# Side-chain swaps in a nanobody against a Mesotoga PfkB family carbohydrate kinase

The target was a PfkB family carbohydrate kinase from Mesotoga.

Target sequence: MLRYVSIITPNEMEMAELAGYNLGNEDATAKLHKMGCEDVLLRRGNKGVFFSGRSKSLVVLAFKVRVIDSTAAGDVFSGAFACSLDRKLDLHDSLRYACAAAALSVTRRGAQKSVPRNEEIESLLGE

Starting nanobody, numbered sequentially along the chain: QVQLQESGGGLVQPGGSLRLSCAASGTDVSSYQMGWYRQAPGKERELVASIDKYRYPQYAESVEGRFTISRDNVKNTLYLQMNSLKPEDTAMYYCRDFDSLSWGQGTQVTVSS

Modelled complex:
Amino acid sequence: MLRYVSIITPNEMEMAELAGYNLGNEDATAKLHKMGCEDVLLRRGNKGVFFSGRSKSLVVLAFKVRVIDSTAAGDVFSGAFACSLDRKLDLHDSLRYACAAAALSVTRRGAQKSVPRNEEIESLLGE
Amino acid sequence: QVQLQESGGGLVQPGGSLRLSCAASGTDVSSYQMGWYRQAPGKERELVASIDKYRYPQYAESVEGRFTISRDNVKNTLYLQMNSLKPEDTAMYYCRDFDSLSWGQGTQVTVSS
Repeated sequence: MLRYVSIITPNEMEMAELAGYNLGNEDATAKLHKMGCEDVLLRRGNKGVFFSGRSKSLVVLAFKVRVIDSTAAGDVFSGAFACSLDRKLDLHDSLRYACAAAALSVTRRGAQKSVPRNEEIESLLGE
Repeated sequence: QVQLQESGGGLVQPGGSLRLSCAASGTDVSSYQMGWYRQAPGKERELVASIDKYRYPQYAESVEGRFTISRDNVKNTLYLQMNSLKPEDTAMYYCRDFDSLSWGQGTQVTVSS
């Protein structure tokens, strides 16, 4: 029995380990749903994210930026996503926000980088 | 019930153009995300283009600059304008309603000389 969690957020490697290799996003997430996962958010790095839920799905492609240091991109994405859900943004807007935050973070160098300021994220979304 | 009907596929020479249509019923093409996928024989179905509720389009890298997704809210129809077609664009093309998880039956596009 899968644990009581409303959403799992695998990256591409974790998805391949769970669902198998050489599957497209739709087929791979369908396998996870068959195994009992309710909601899946597949993180694809520089390709963006794919969400698959019980009654809806959603794709948000990554913002095109010049990558300098991708070390914290996953943590930045997760923090920004959680923040946007706390702000009551809908799923689409939350994923765009998190993708924008991650994109800004990879344009910066340093082990001390943090989630970008809201104003920076909103500026990228407005472009 | 949501129904999606694709049309506009066919045989075309490299460099040619086609316009695919997806007529929708039981859903509003403008209220959420809609998209086009394609599947070549023996390959996974892949996203080609999507358009969100704010009308922002997104494209797979392989088609960017050549394909344009759009929709007509009056006709409740999603379109894919395909220009500068290449043999590697040969596939069955499917309309996808992300709000209902619905697929159309597909329309075949074949690019060959």

All structures and binding changes were computational predictions, and none was measured in the laboratory.

## D52M/F98L

In the starting design, the first template, CDR2 residue D52 hydrogen-bonded to target H92. CDR3 residue F98 lay against target strand residues S57, L58 and V59, sharing a backbone hydrogen bond with S57. D52M/F98L was predicted to reduce affinity sharply. No reliable complex emerged, and neither swap could be blamed individually.

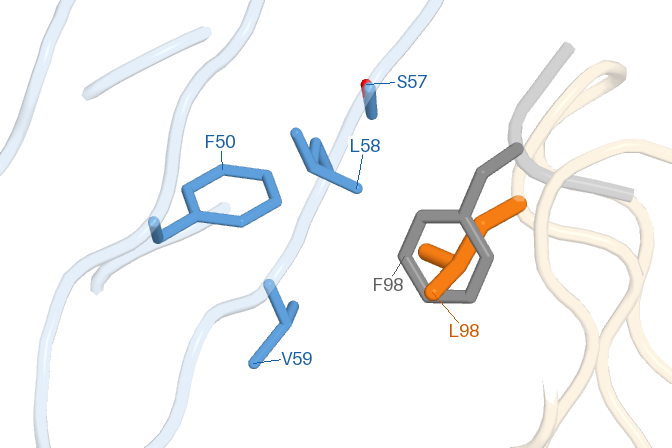
F98L is shown with target F50, S57, L58 and V59, with the old side chain gray, the new one orange and target residues blue. Here and below, any dashes link polar atoms that lie close in one sampled model; a bond that most other predictions lack is treated as absent in the text.

## F98W

This swap enlarged the ring resting on target S57–V59. Modelled binding deteriorated. W98 kept the strand contacts and added a hydrogen bond to target E26, so the contacts did not explain the loss, although the bulkier indole may have fitted less well.

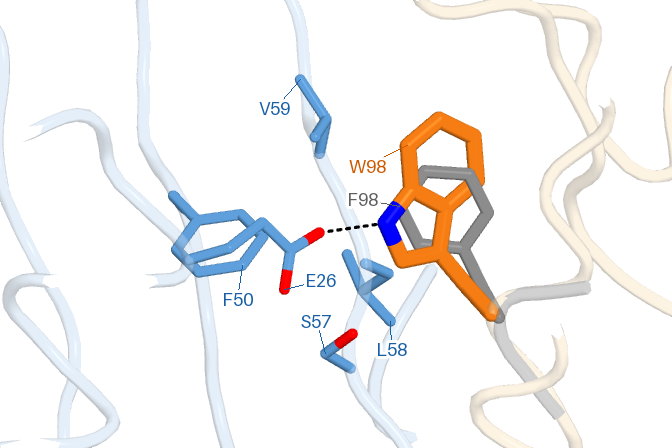
F98W is shown with target E26, F50, S57, L58 and V59.

## Y32D/F98M

CDR1 residue Y32 rested against target K56 and L58 and hydrogen-bonded to the S57 backbone, along the same stretch as binder F98. With both replaced, binding was expected to fall far below the template's. No dependable binding mode was found, possibly because both rings covering the strand were gone.

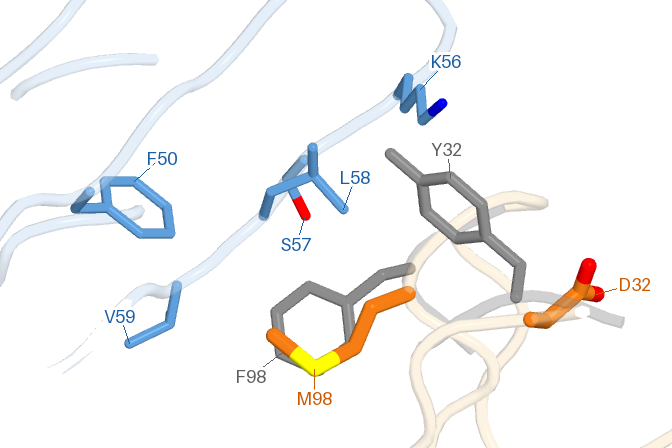
Y32D/F98M is shown with target F50, K56, S57, L58 and V59.

## D52T

Threonine replaced the aspartate that touched and hydrogen-bonded to target helix residue H92. Predicted affinity fell steeply. T52 still touched H92 but lost the hydrogen bond, and binder Y37 no longer packed against target E26. The carboxylate probably suited the histidine better than a short hydroxyl side chain did.

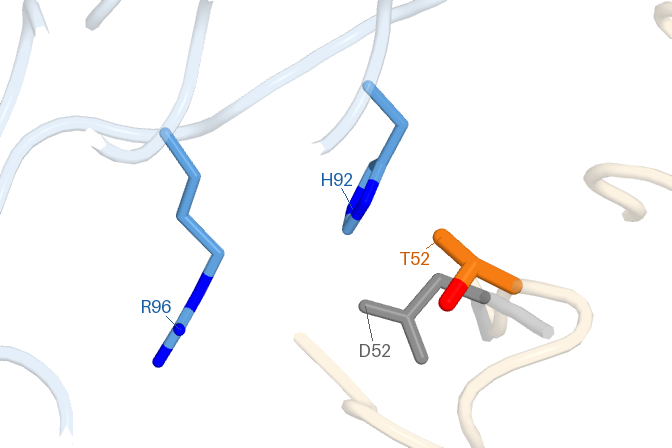
D52T is shown with target H92 and R96.

## D52S/Y59V

This variant changed D52, the partner of target H92, and CDR2 residue Y59, which only grazed target L61. Computed binding was much weaker than the template's. The complex could not be modelled with confidence. Loss of the aspartate was a plausible cause, given D52T, though Y59V may have contributed.

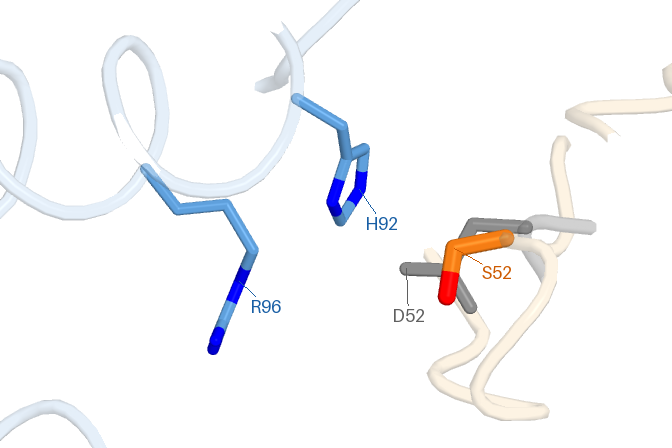
D52S is shown with target H92 and R96.

## S100T

CDR3 residue S100 made only slight contact with target S55. The prediction for S100T was a gain in affinity, and it became the template. T100 remained peripheral, while binder Q58 gained packing against target V60. The branched side chain may have steadied CDR3, but its own contacts offered no explanation.

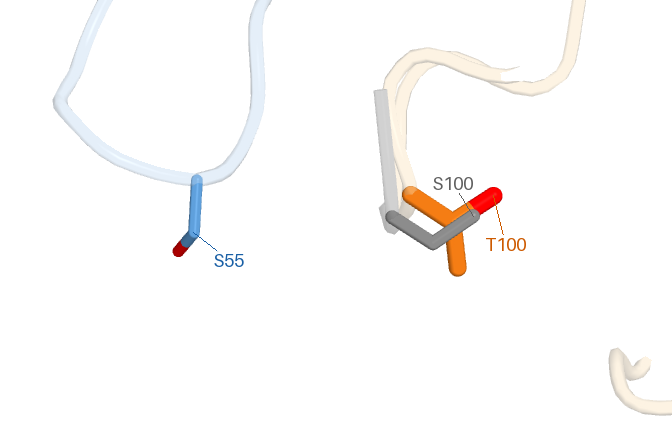
S100T is shown with target S55.

## F98H/L101Q

F98 covered target S57–V59, and its CDR3 neighbor L101 lay against target S55, K56 and S57. F98H/L101Q was predicted to preserve affinity, and the template was retained. H98 lost packing against target L58 and V59 but kept the backbone bond to S57 and added another hydrogen bond to that residue. Q101 kept the leucine's contacts and bonded to the target backbone at G53 and S55. Polar gains may have offset the lost packing.

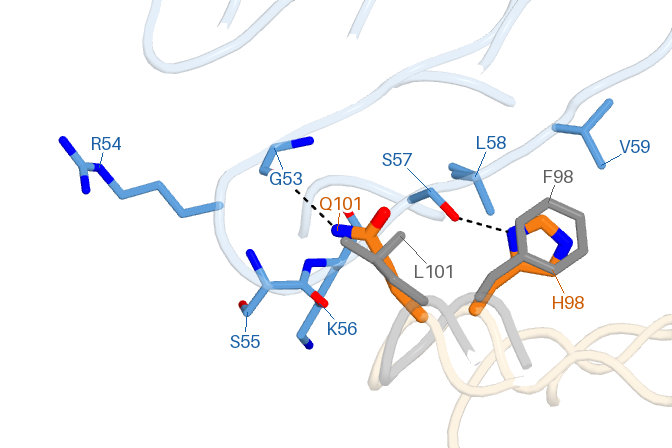
F98H/L101Q is shown with target residues G53 through V59.

## Q58V/L101W

CDR2 residue Q58 touched target V60 and L61 and hydrogen-bonded to the L61 backbone, while L101 contacted target S55–S57. Modelled binding deteriorated severely after the two swaps. No credible complex was obtained. Valine lacks a hydrogen-bonding side chain and tryptophan may have crowded the target loop, but these effects were not separated.

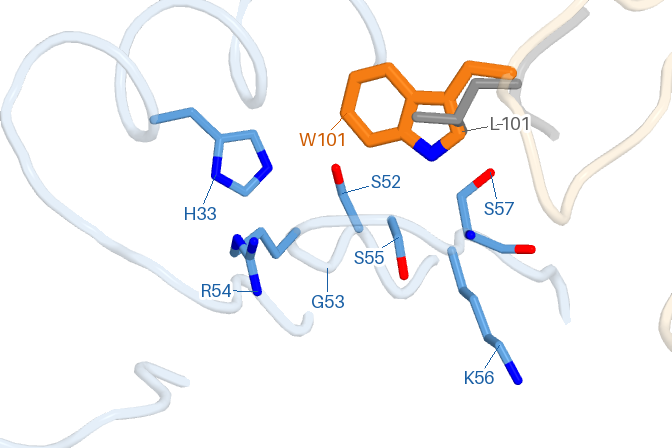
L101W is shown with target H33 and S52 through S57.

## Y56K/Y59M

In CDR2, Y56 brushed target F63 and R96, and Y59 brushed target L61. Binding of this variant was expected to increase, and it became the template. Binder K56 hydrogen-bonded to the target L125 backbone, although it also approached the like charge of target R96. M59 remained marginal. The new bond may have helped, but neither swap could be credited alone.

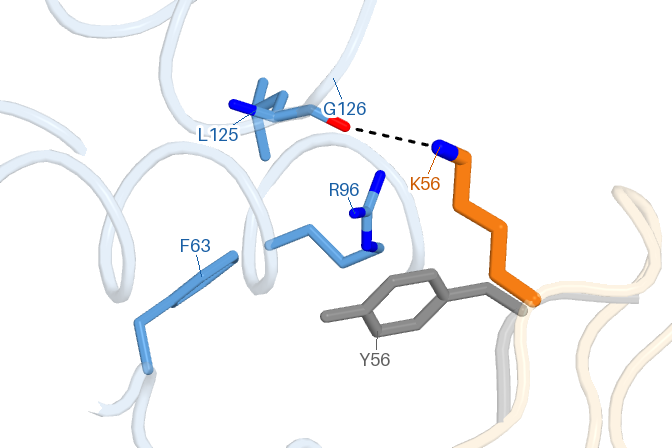
Y56K is shown with target F63, R96, L125 and G126.

## Y32E/D99Q

Y32 contacted target K56–L58, and CDR3 residue D99 formed a salt bridge with target K56. With these swaps, predicted affinity fell. E32 retained only packing against target L58, and Q99 merely skimmed target S55 and K56. Elsewhere, binder K56 gained a bond to the target E127 backbone, and binder E44 lost its bond to target G24. The weakened hold around target K56 was the likely cost.

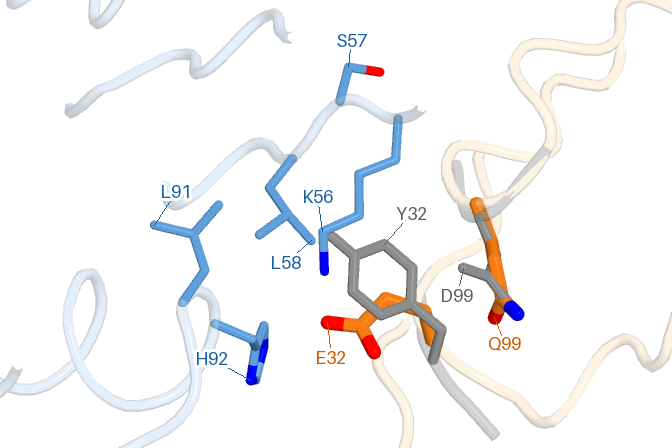
Y32E/D99Q is shown with target K56, S57, L58, L91 and H92.

## L101F

Phenylalanine replaced the leucine lying against target S55–S57. Computed binding weakened relative to the template. F101 kept those contacts and also reached target R54, so lost contact was not the explanation. A large, rigid ring may have been a poor match for this polar loop.

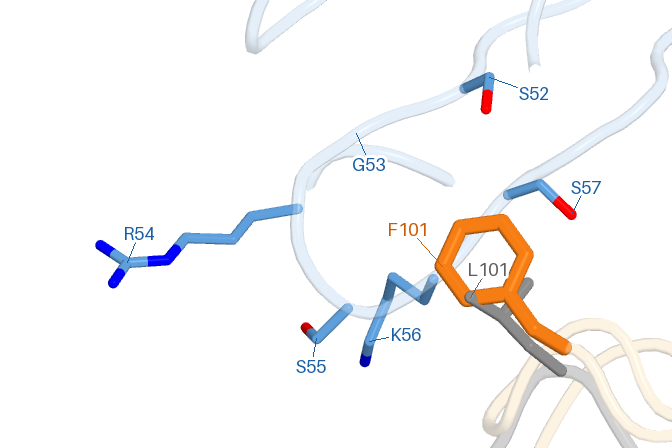
L101F is shown with target residues S52 through S57.

## K56Y/R96K

Binder K56, which bonded to target L125 and lay near target R96, reverted to tyrosine. The binder's own R96, in CDR3, formed a salt bridge with target E26 and was changed to lysine. The prediction was a gain in affinity, and both swaps were carried forward. K96 kept the salt bridge and added a hydrogen bond to target S57, while Y56 only grazed target R96. The added bond, relief of charge repulsion at position 56, or both may have helped, even though binder E44 now lay near the like charge of target D27.

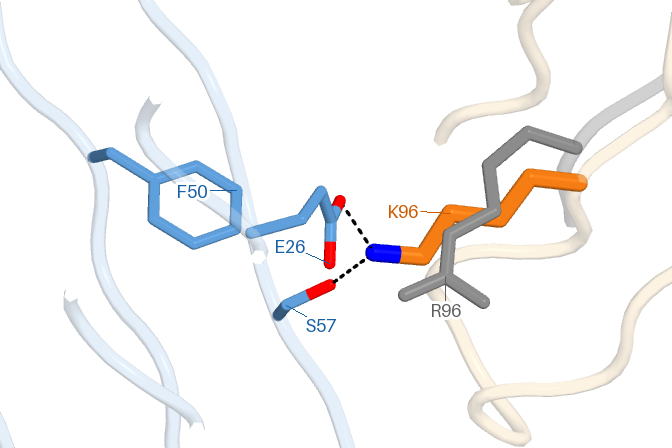
R96K is shown with target E26, F50 and S57.

## D99T

This swap neutralized the aspartate paired with target K56. It was predicted to reduce affinity greatly. T99 had only faint contact with target S55 and K56, and binder Y37 lost packing against target E26. As with Y32E/D99Q, the result suggested that the salt bridge mattered.

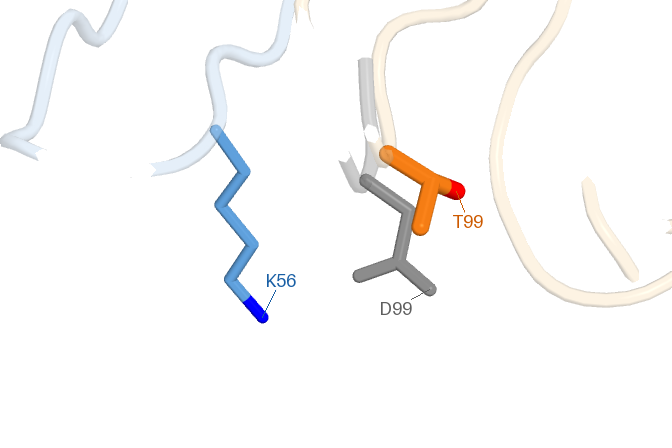
D99T is shown with target K56.

## Y32I

Isoleucine replaced the tyrosine that touched target K56 and L58 and bonded to the S57 backbone. Modelled binding deteriorated sharply. I32 made no stable target contact. Binder Q33 also lost packing against target L58, and binder D52 and Q58 lost hydrogen bonds to target H92 and V59, respectively. Tyrosine's reach and hydroxyl group apparently helped seat the wider interface.

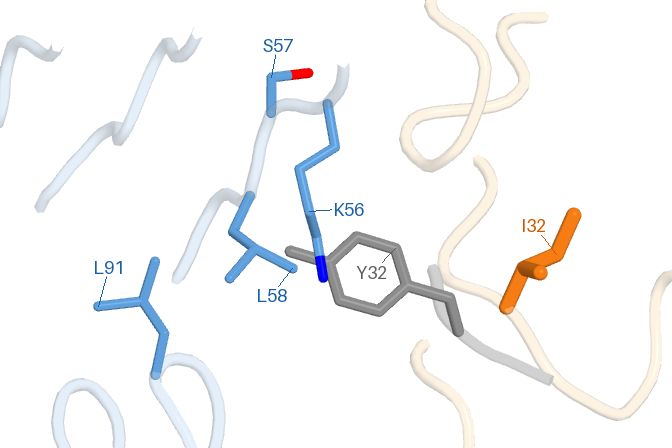
Y32I is shown with target K56, S57, L58 and L91.

## Y32H/F98M

Y32 and F98, which together covered target K56–V59, were both replaced. Binding was expected to drop far below the template's. As with Y32D/F98M, no reliable complex formed, so a smaller ring at position 32 appeared insufficient, at least alongside M98.

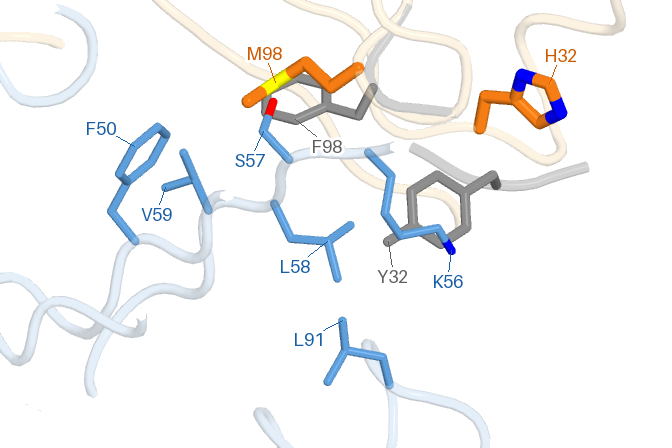
Y32H/F98M is shown with target F50, K56, S57, L58, V59 and L91.

## S50M/L101Q

CDR2 residue S50 lightly touched target V59, and L101 rested on target S55–S57. Predicted affinity fell steeply with this pair. Q101 kept the leucine's contacts and bonded to the target backbone at G53 and K56. M50 packed against target L61, while binder L47 lost that contact and binder Y54 lost packing against target D93. Because L101Q had been tolerated alongside F98H, crowding by methionine was the likelier cause, though it was not isolated.

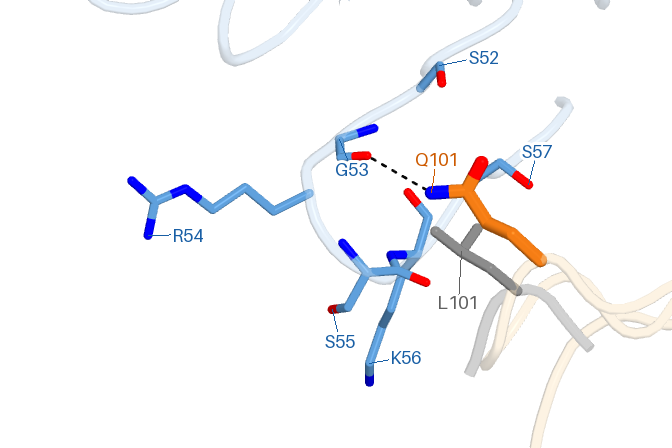
L101Q is shown with target residues S52 through S57.

## P57A/Q58N

CDR2 residue P57 had no stable target contact, whereas Q58 touched target V60 and L61 and bonded to the V59 and L61 backbones. Computed binding declined. A57 only grazed target L61, and N58 kept packing there but lost the hydrogen bonds. The salt bridge from binder E64 to target K64 also disappeared. Asparagine may have been too short, or removing proline may have loosened the loop.

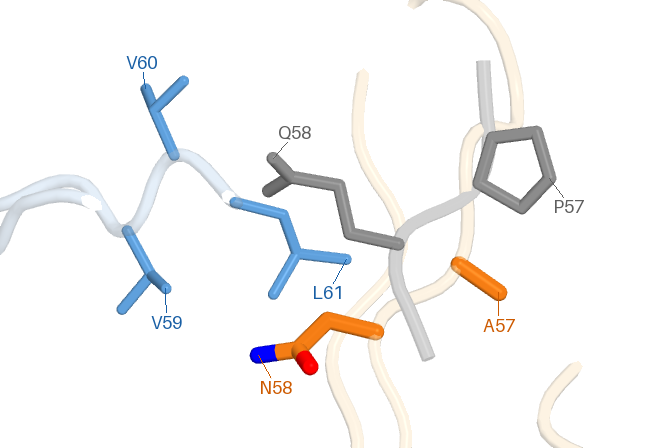
P57A/Q58N is shown with target V59, V60 and L61.

## Y54T/F98Y

CDR2 residue Y54 lay against target H92 and D93 and hydrogen-bonded to D93, while F98 covered target S57–V59. The prediction was a large loss of affinity. Y98 preserved the strand contacts, but T54 had no lasting target contact, and binder K53 lost packing against target H92. This pointed toward Y54T, without excluding a cost from the hydroxyl of Y98.

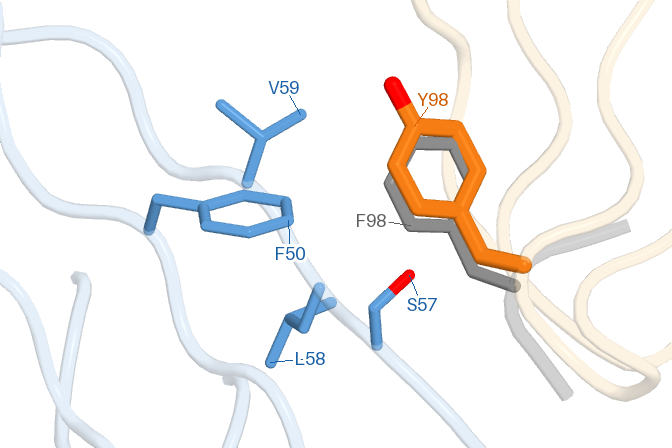
F98Y is shown with target F50, S57, L58 and V59.

## Final design

The best design came from the K56Y/R96K variant and differed from the start by Y59M/R96K/S100T. Its interface was modelled with confidence, and its predicted binding was far better than the starting design's.

Final sequence: QVQLQESGGGLVQPGGSLRLSCAASGTDVSSYQMGWYRQAPGKERELVASIDKYRYPQMAESVEGRFTISRDNVKNTLYLQMNSLKPEDTAMYYCKDFDTLSWGQGTQVTVSS

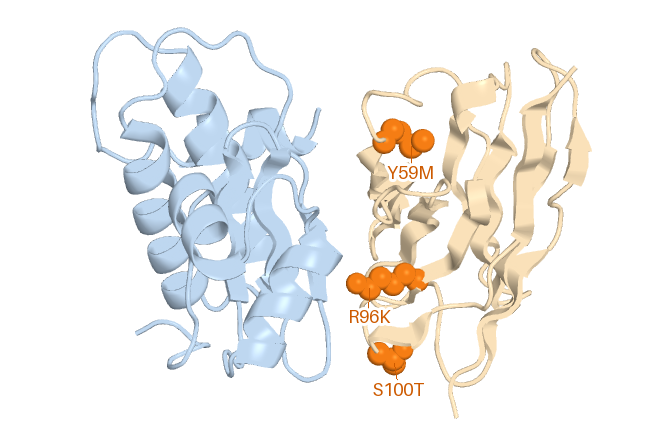
The final complex is shown with the target pale blue, the binder pale orange and side chains that differ from the start as orange spheres.

## What the predictions favored

Target residues S55–L61 formed the center of the modelled interface. The predictions favored tyrosine at binder position 32 and phenylalanine at 98 to cover this stretch, glutamines at 33 and 58 to bond to its backbone, and leucine at 101. H98 with Q101 was a comparable polar alternative.

Around this center, the predictions favored complementary charges and hydrogen bonds: binder D99 with target K56, binder K96 and Y37 with target E26, and binder D52 and Y54 with target H92 and D93. Salt bridges from binder K53 to target D90 and binder E64 to target K64 were also present, though neither binder residue was varied.

Variants with improved predicted binding changed peripheral positions or conserved an existing charge, and only S100T was isolated as a gain. The predictions argued against removing the carboxylates at binder 52 and 99, replacing Y32, or placing larger rings at 98 and 101. On the weaker evidence of paired swaps, they also disfavored shortening Y54 or Q58 and enlarging S50.